The target was a DNA polymerase beta domain-containing protein from Bryobacterales.

Target sequence: MTLASGIEVSLESLAAICSRYRIRELAVFGSAARGDMRPGSDVDILVEFEPGTHPGLGFFRLEEELSELFGRRVDLGRKSLLKPLVRPSVLRDAVVLYAA

Starting antibody Fv, each chain numbered sequentially: VH: EVQLQESGPSLVKPSQTLSLTCSVTGDSVSRHRWSWIRKFPGNKLEYMGYINSLLQEVYHPSLKSRISITRDTSKNQHYLQLSSVTTEDTATYYCANGNMRYWGEGTLVTVSA VL: DIVLTQSPATLSVTPGDSVSLSCRASQSISDDLHWYQQKSHESPRLLIKYASELLSGIPSRFSGSGSGTDFTLSINSVETEDFGMYFCQQPLDESLTFGGGTKLEIK

In silico complex, binder last:
């Protein structure tokens, strides 16, 4: 799959990663989703884990695996922790790439 | 190339709030995760928590009720506040990037009457 | 919480000796185990990530092994700059546990 930014992503590989980390939903947001990404910019990713999942700092390994998959440094955030004031703007631009 | 430097008081009285600043160069505090870690006398390390690009905060469960990590993107700094300190909070405090590859030099904070 | 137990607490060795430092986890953590070195008056330095991946710039005399609950950091032919504290650390849960450390000191 090719994002609006031109980044190519294997949805099969993405699904395998998401299943291993018990991710219920993964979306791209920000400039990578809008298609106005500058060269070398990070890919903003938002995840929601299955209920009862406590990822800890396992985020480091997940973020590294996603960075390898996207070919860019990934900036990983959690959907469940979005603050109310920023939630509408983040989700408006979000493109869901995986849903369990 | 990321460099971090802690600053703040070296002596804090019990029951007060410990406040530290981390100044970052070589990367922007608006992106990724920024962490605080402390080392107690006796060489025990404790991860305290982080703040990320969405201002989401994740804290060690034992500190959750009295810790706050914030940032100021215009100064490229992030901050630690730890309330209601006791002598057991005497430690060297480090700031680090999210994957703890780059660490500041550390600052010793003594909590004493 | 995942508890990491490091042994021994102290190793006294002569430069040129080869040593192994142990870290045991209270539950299986696969290969999610990092090793840090902290020399006197310095900040911690990441040596090995994910049990066995040596970071760029770390001397090849350092190596890591193990999986599950038992992990080892090995130093072949200790050099004088290697003395200091060594910590294992698990990045898996929010407690982010460090081991209690092993002090490597000159005999």

All structures and binding effects here came from computation, not measurement.

## Design 1: VH 32

The substitution was H to V at VH position 32, in CDR-H1. The histidine hydrogen-bonded to the target's D42, R73 and D75. The variant was predicted to bind far worse. Valine made no steady contact, suggesting that this charged patch needed a polar partner. The starting design remained the current lead.

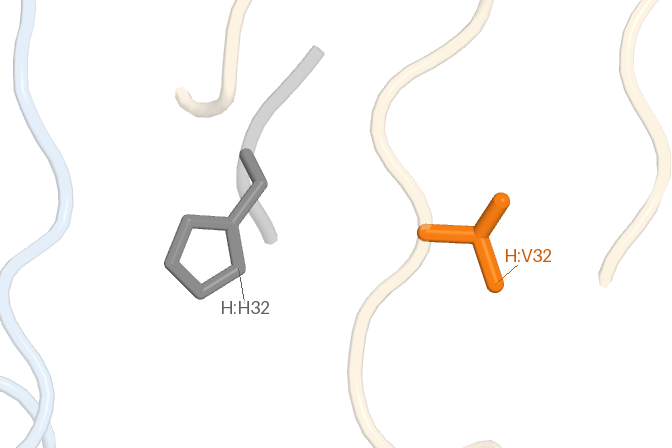
H to V at VH 32, with the old binder overlaid on the new pose (old side chain gray, new orange, and target residues blue when near enough to draw). Only one of the repeated predictions is pictured each time, with dashes for its possible hydrogen bonds; some don't hold up in repeat predictions, and the text doesn't count them.

## Design 2: VH 33, 56 and 57

This design combined R to T at VH 33, Q to R at VH 56 and E to D at VH 57. The old residues respectively contacted target F60 and E63, R78 and L81, and K83. Their replacement was expected to weaken the hold greatly. No reliable pose emerged, leaving the cause unresolved.

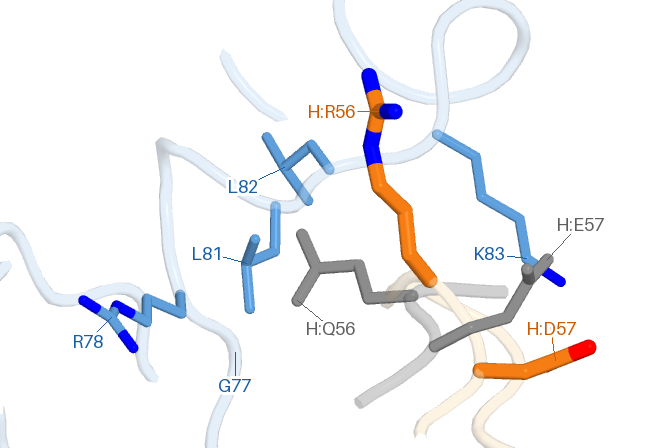
Q to R at VH 56 and E to D at VH 57, with target R78, L81 and K83.

## Design 3: VH 53

S to G at VH 53 removed a hydroxyl from a residue that hydrogen-bonded to target D75. For predicted binding, this was roughly neutral. Glycine made no steady contact, so the bond seemed dispensable, but the current lead kept serine.

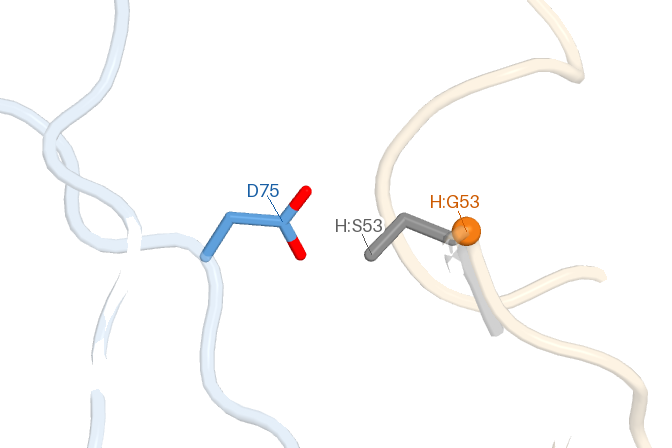
S to G at VH 53, with target D75.

## Design 4: VH 27

D to T at VH 27 replaced the salt-bridge partner of target R73. Taken on its own, it appeared to disfavor modelled binding. Threonine made no steady contact, and VH H32 lost its hold on target D42 and D75. The acid may have helped seat the whole loop, and it stayed.

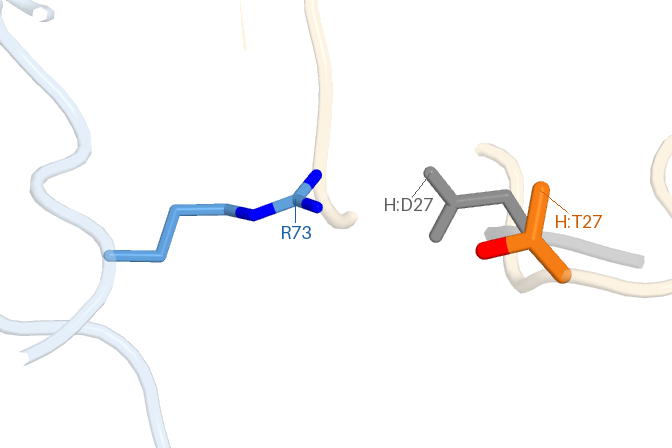
D to T at VH 27, with target R73.

## Design 5: VH 31 and 100, VL 91

The substitutions were R to D at VH 31, M to L at VH 100 and P to T at VL 91. The arginine paired with target D42, the methionine had no steady contact, and the proline's backbone bonded to target G58. Under these changes, computed binding was better, and this became the current lead.

VH D31 paired with target R38, so this mixed-charge loop could accommodate either sign. VH L100 made no steady contact, and VL T91 grazed F60 while VL L92 took over the G58 bond and packed against L57. No substitution could be credited alone.

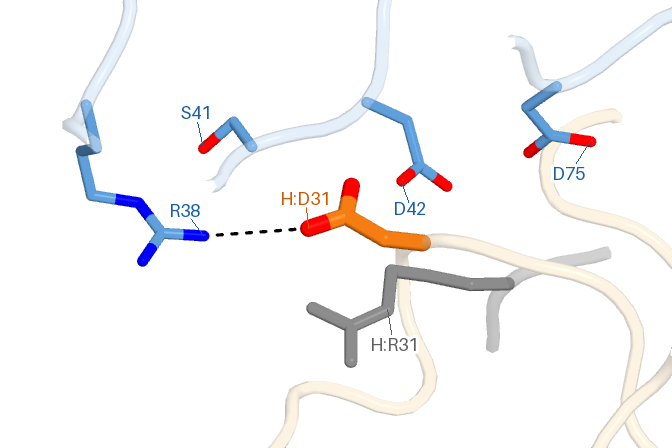
R to D at VH 31, with target R38, S41, D42 and D75.

## Design 6: VH 28 and 31, VL 94

Next came S to R at VH 28, D to S at VH 31 and E to K at VL 94. The serine had no steady contact, the aspartate paired with target R38, and the glutamate paired with R78 while touching G56 and F60. The predicted effect was an impairment. Both salt bridges vanished and VH R28 sat near target R38, so added positive charge probably suited these basic sites poorly.

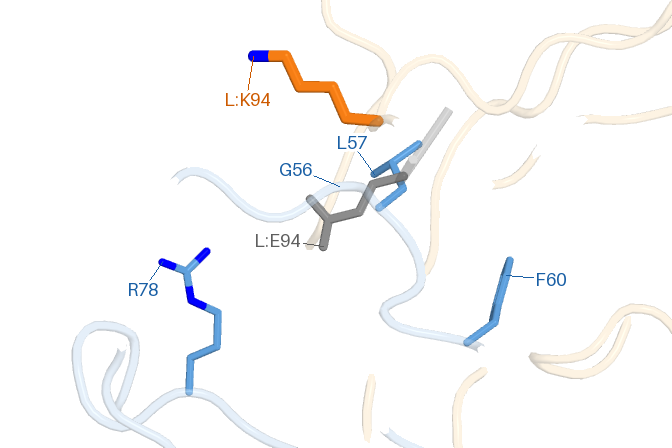
E to K at VL 94, with target G56, F60 and R78.

## Design 7: VH 52, VL 32 and 94

This design made N to G at VH 52, D to Y at VL 32 and E to F at VL 94. The asparagine skimmed the target's D75–G77 strand, while the acids paired with R61 and R78, respectively. The variant was predicted to bind far worse. Both aromatics found packing, but the salt bridges disappeared, as did CDR-H2 hydrogen bonds to R78 and K83. Packing apparently did not compensate.

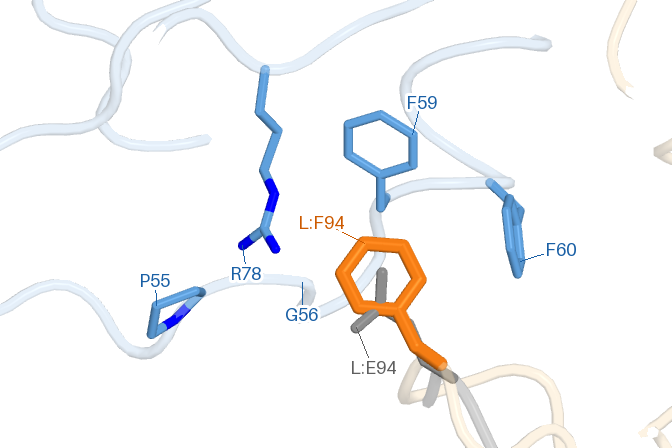
E to F at VL 94, with target G56, F59, F60 and R78.

## Design 8: VH 54 and 58, VL 31

Here the substitutions were L to Y at VH 54, V to A at VH 58 and D to N at VL 31. The leucine lay against target F29 and L82, the valine brushed R78, and the aspartate paired with R61. The expected hold was much weaker. VH Y54 reached F29, D44 and V90, while VL N31 only hydrogen-bonded to R61. VH H32 also lost R73 and D75, so several losses may have contributed.

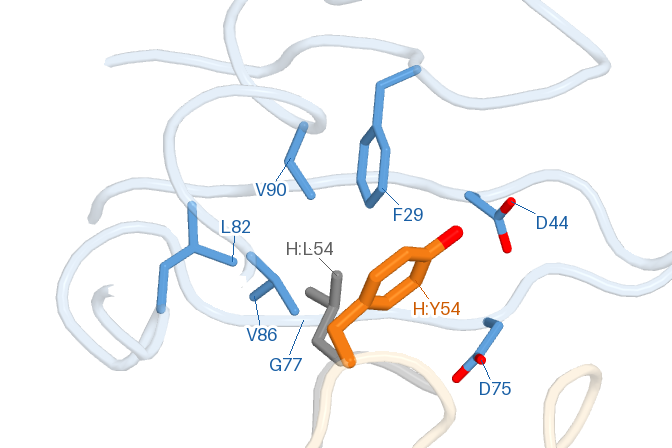
L to Y at VH 54, with target F29, D44, L82 and V90.

## Design 9: VL 30

S to N at VL 30 changed a CDR-L1 residue without steady target contact. The substitution was about neutral for predicted binding and was not kept. Asparagine found no partner either, which likely explained the indifference.

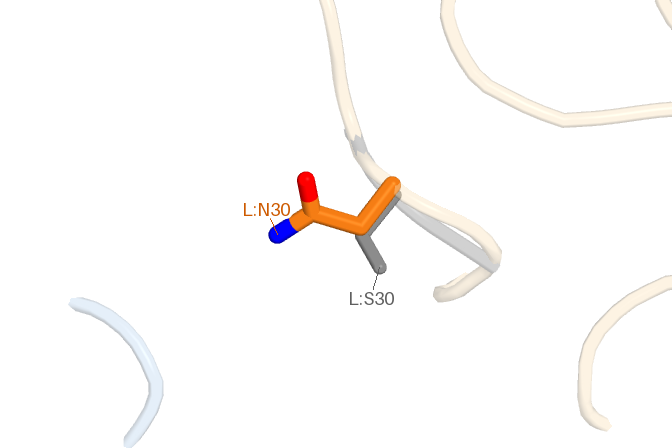
S to N at VL 30, with no target residue near enough to draw.

## Design 10: VL 96

L to P at VL 96 altered a CDR-L3 residue resting against target F60. By itself, it appeared to favor computed binding, and the design became the current lead. Proline kept that contact, while VL E94 gained packing with target F59 and VH Q56 with R78. Its ring restricts the backbone and may have steadied the loop.

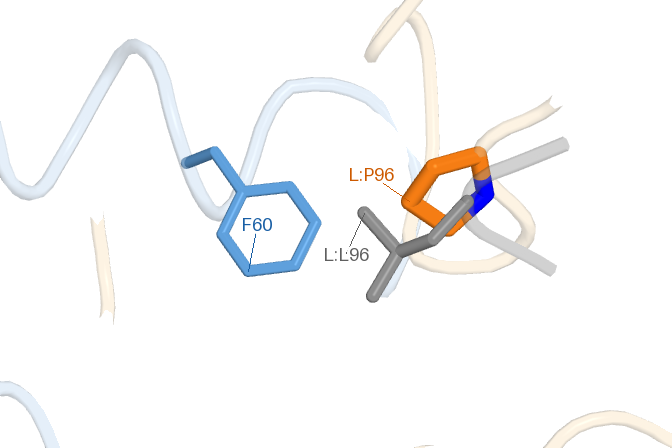
L to P at VL 96, with target F60.

## Design 11: VH 33 and 54, VL 93

This design combined R to L at VH 33, L to P at VH 54 and D to T at VL 93. The arginine contacted target F60 and E63, the leucine F29 and L82, and the aspartate lightly touched the region around G58. Under these substitutions, predicted binding was far worse. With no dependable pose, losing the E63 salt bridge was only one possible cause.

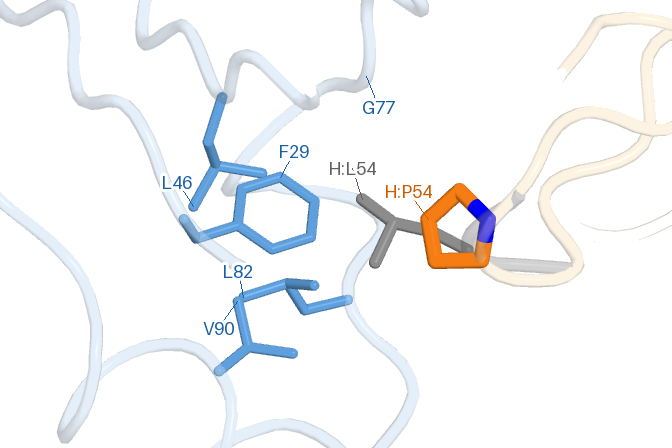
L to P at VH 54, overlaid on the earlier pose, with target F29, L46 and L82.

## Design 12: VH 33 and 52, VL 31

The substitutions were R to I at VH 33, N to K at VH 52 and D to Y at VL 31. The old residues respectively engaged target F60 and E63, grazed L76 and G77, and paired with R61. The prediction was a severe impairment. Again no pose was trustworthy, as in both earlier designs that removed the charge at VH 33, though each carried other changes.

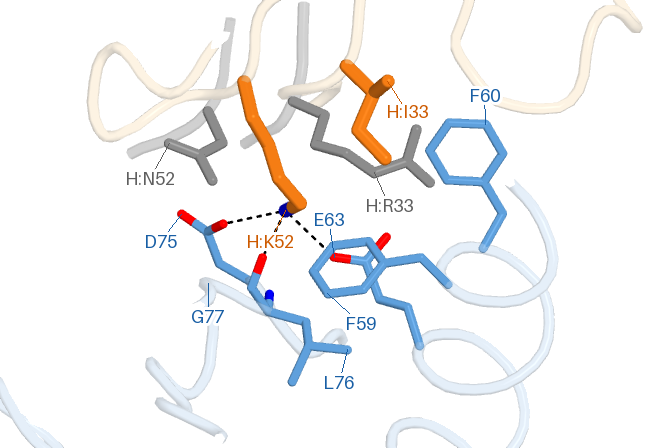
N to K at VH 52 and R to I at VH 33, with target F60, E63, L76 and G77.

## Design 13: VH 33 and 54, VL 94

This design made R to K at VH 33, L to F at VH 54 and E to L at VL 94. The arginine contacted target F60 and E63, the leucine F29 and L82, and the glutamate G56, F59, F60 and R78. The variant was predicted to bind better and became the current lead.

VH K33 preserved the E63 salt bridge, and VH F54 spread across F29, D44, L46, D75 and G77. VL L94 retained the packing but gave up R78, and VH D27 lost R73. Better nonpolar fit may have outweighed those lost charge pairs, though the substitutions were not separated.

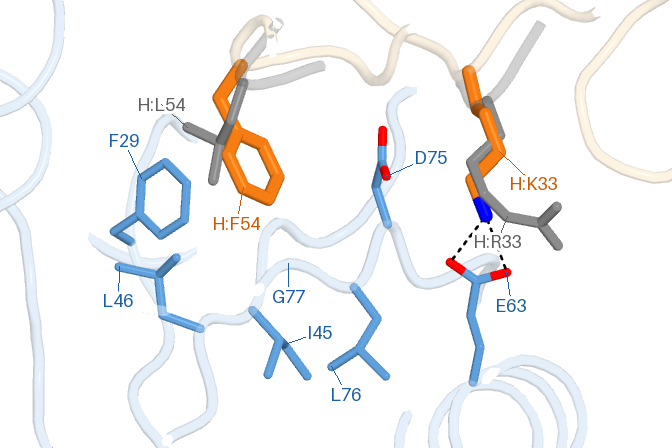
L to F at VH 54 and R to K at VH 33, with target F29, L46, E63 and G77.

## Design 14: VH 50 and 55, VL 31

Next were Y to G at VH 50, L to D at VH 55 and D to S at VL 31. The old residues engaged target F60, K83 and R61, respectively. With these changes, the modelled hold was far weaker. VH G50 and D55 only grazed their partners, and VL S31 had no steady contact. Placing an acid near K83 did not produce a salt bridge, and the combined losses probably explained the drop.

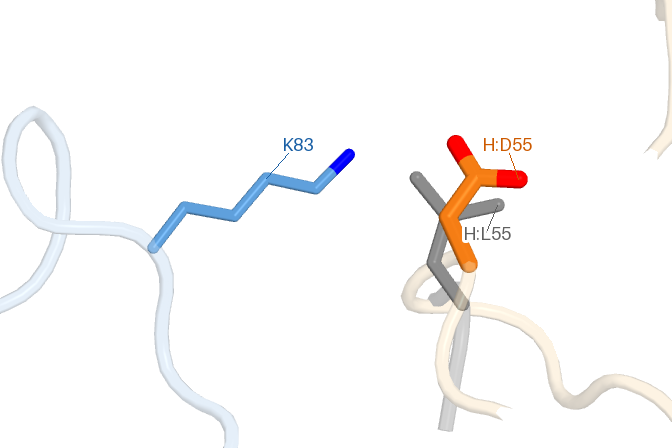
L to D at VH 55, with target K83 and the old binder overlaid on the new pose.

## Design 15: VH 54

F to Y at VH 54 added a hydroxyl to the ring lying against target F29, L46 and their neighbors. For predicted binding, this was detrimental. Tyrosine kept the packing and hydrogen-bonded to the backbone of I45, D75 and G77. Those bonds may not have repaid the cost of stripping water from the hydroxyl.

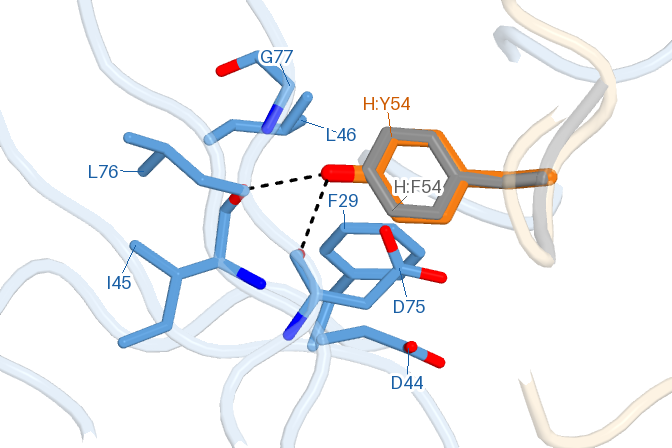
F to Y at VH 54, with target F29, I45, L46, D75 and G77.

## Design 16: VL 50

Y to W at VL 50 enlarged a CDR-L2 ring packed against target R61 and E64. Taken alone, it appeared roughly neutral for modelled binding. Tryptophan also reached F60, but this helix face seemed content with either aromatic, and tyrosine stayed.

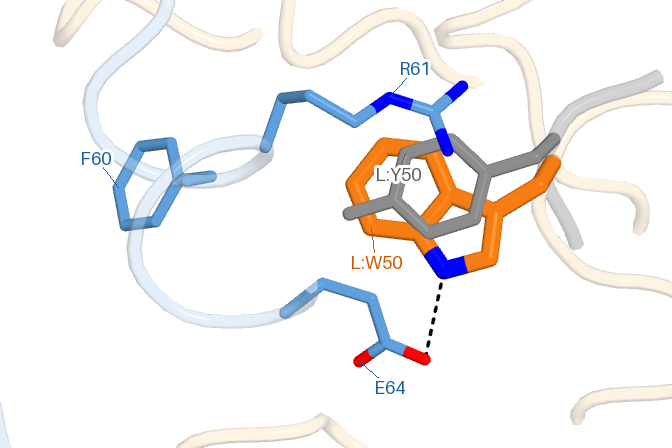
Y to W at VL 50, with target F60, R61 and E64.

## Design 17: VH 56

Q to Y at VH 56 replaced a residue touching target G77 and L81 and hydrogen-bonding to the R78 backbone. Under this substitution, computed binding was worse. Tyrosine kept those contacts and packed against R78, but VH L55 lost its backbone bond to K83. The bulkier ring may have displaced its neighbor.

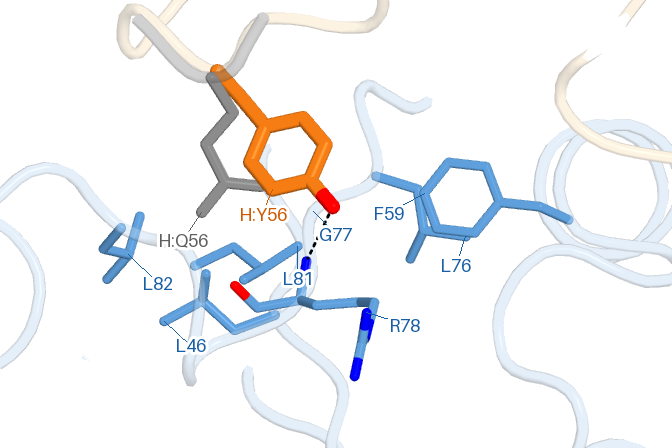
Q to Y at VH 56, with target G77, R78 and L81.

## Design 18: VH 32 and 54, VL 32

This design combined H to A at VH 32, F to Y at VH 54 and D to S at VL 32. The histidine hydrogen-bonded to target D42, the phenylalanine packed around F29 and L46, and the aspartate paired with R61. A large impairment was predicted. Alanine made only glancing contact, serine lost R61, and tyrosine again bonded to the target backbone. Losing polar anchors probably compounded the tyrosine's cost.

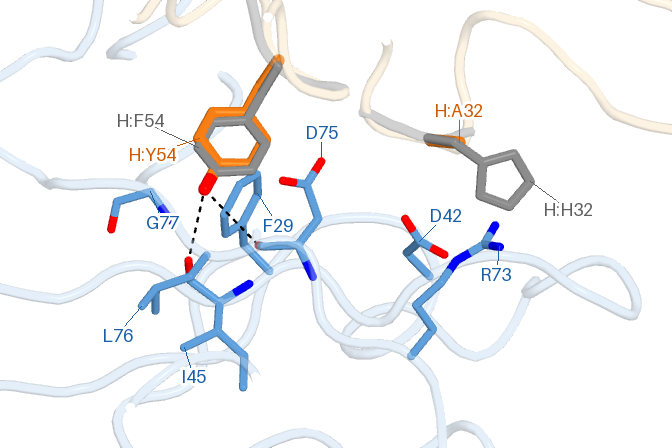
F to Y at VH 54 and H to A at VH 32, with target F29, D42 and D75.

## What the predictions favored

Design 13 was best overall, with a confidently modelled interface and far better predicted binding than the start. It carried the substitutions from designs 5, 10 and 13.

Final sequence: VH: EVQLQESGPSLVKPSQTLSLTCSVTGDSVSDHKWSWIRKFPGNKLEYMGYINSFLQEVYHPSLKSRISITRDTSKNQHYLQLSSVTTEDTATYYCANGNLRYWGEGTLVTVSA VL: DIVLTQSPATLSVTPGDSVSLSCRASQSISDDLHWYQQKSHESPRLLIKYASELLSGIPSRFSGSGSGTDFTLSINSVETEDFGMYFCQQTLDLSPTFGGGTKLEIK

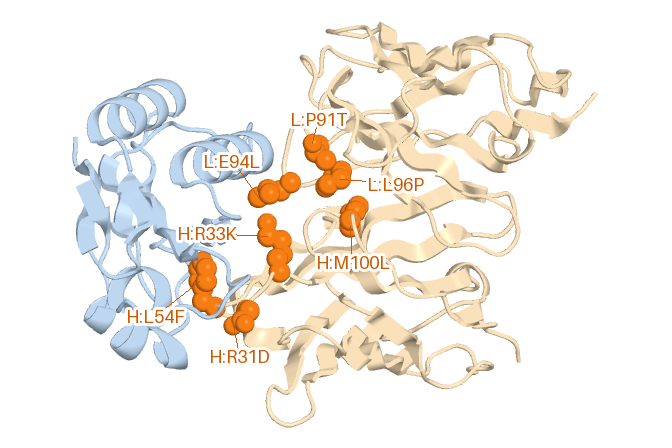
The final complex, with the target pale blue, the binder pale orange and substituted side chains as orange spheres.

The predictions favored nonpolar packing bordered by matched charges. Target F60 and its neighbors took VH Y50 and VL L92, L94 and P96, while the F29/L46 site preferred phenylalanine to tyrosine at VH 54. Around these sat histidine at VH 32 for D42, a positive residue at VH 33 for E63, and an aromatic at VL 50 for R61 and E64. Acids at VH 31, VH 57 and VL 31 and 32 met R38, K83 and R61, respectively, although their individual contributions were not isolated.

Single substitutions argued against valine at VH 32, threonine at VH 27, and tyrosine at VH 54 or 56. Combined ones cautioned against neutralizing VH 33 or the VL acids facing R61, and against adding positive charge near R38 and R78. Extra contacts alone did not ensure better predicted binding.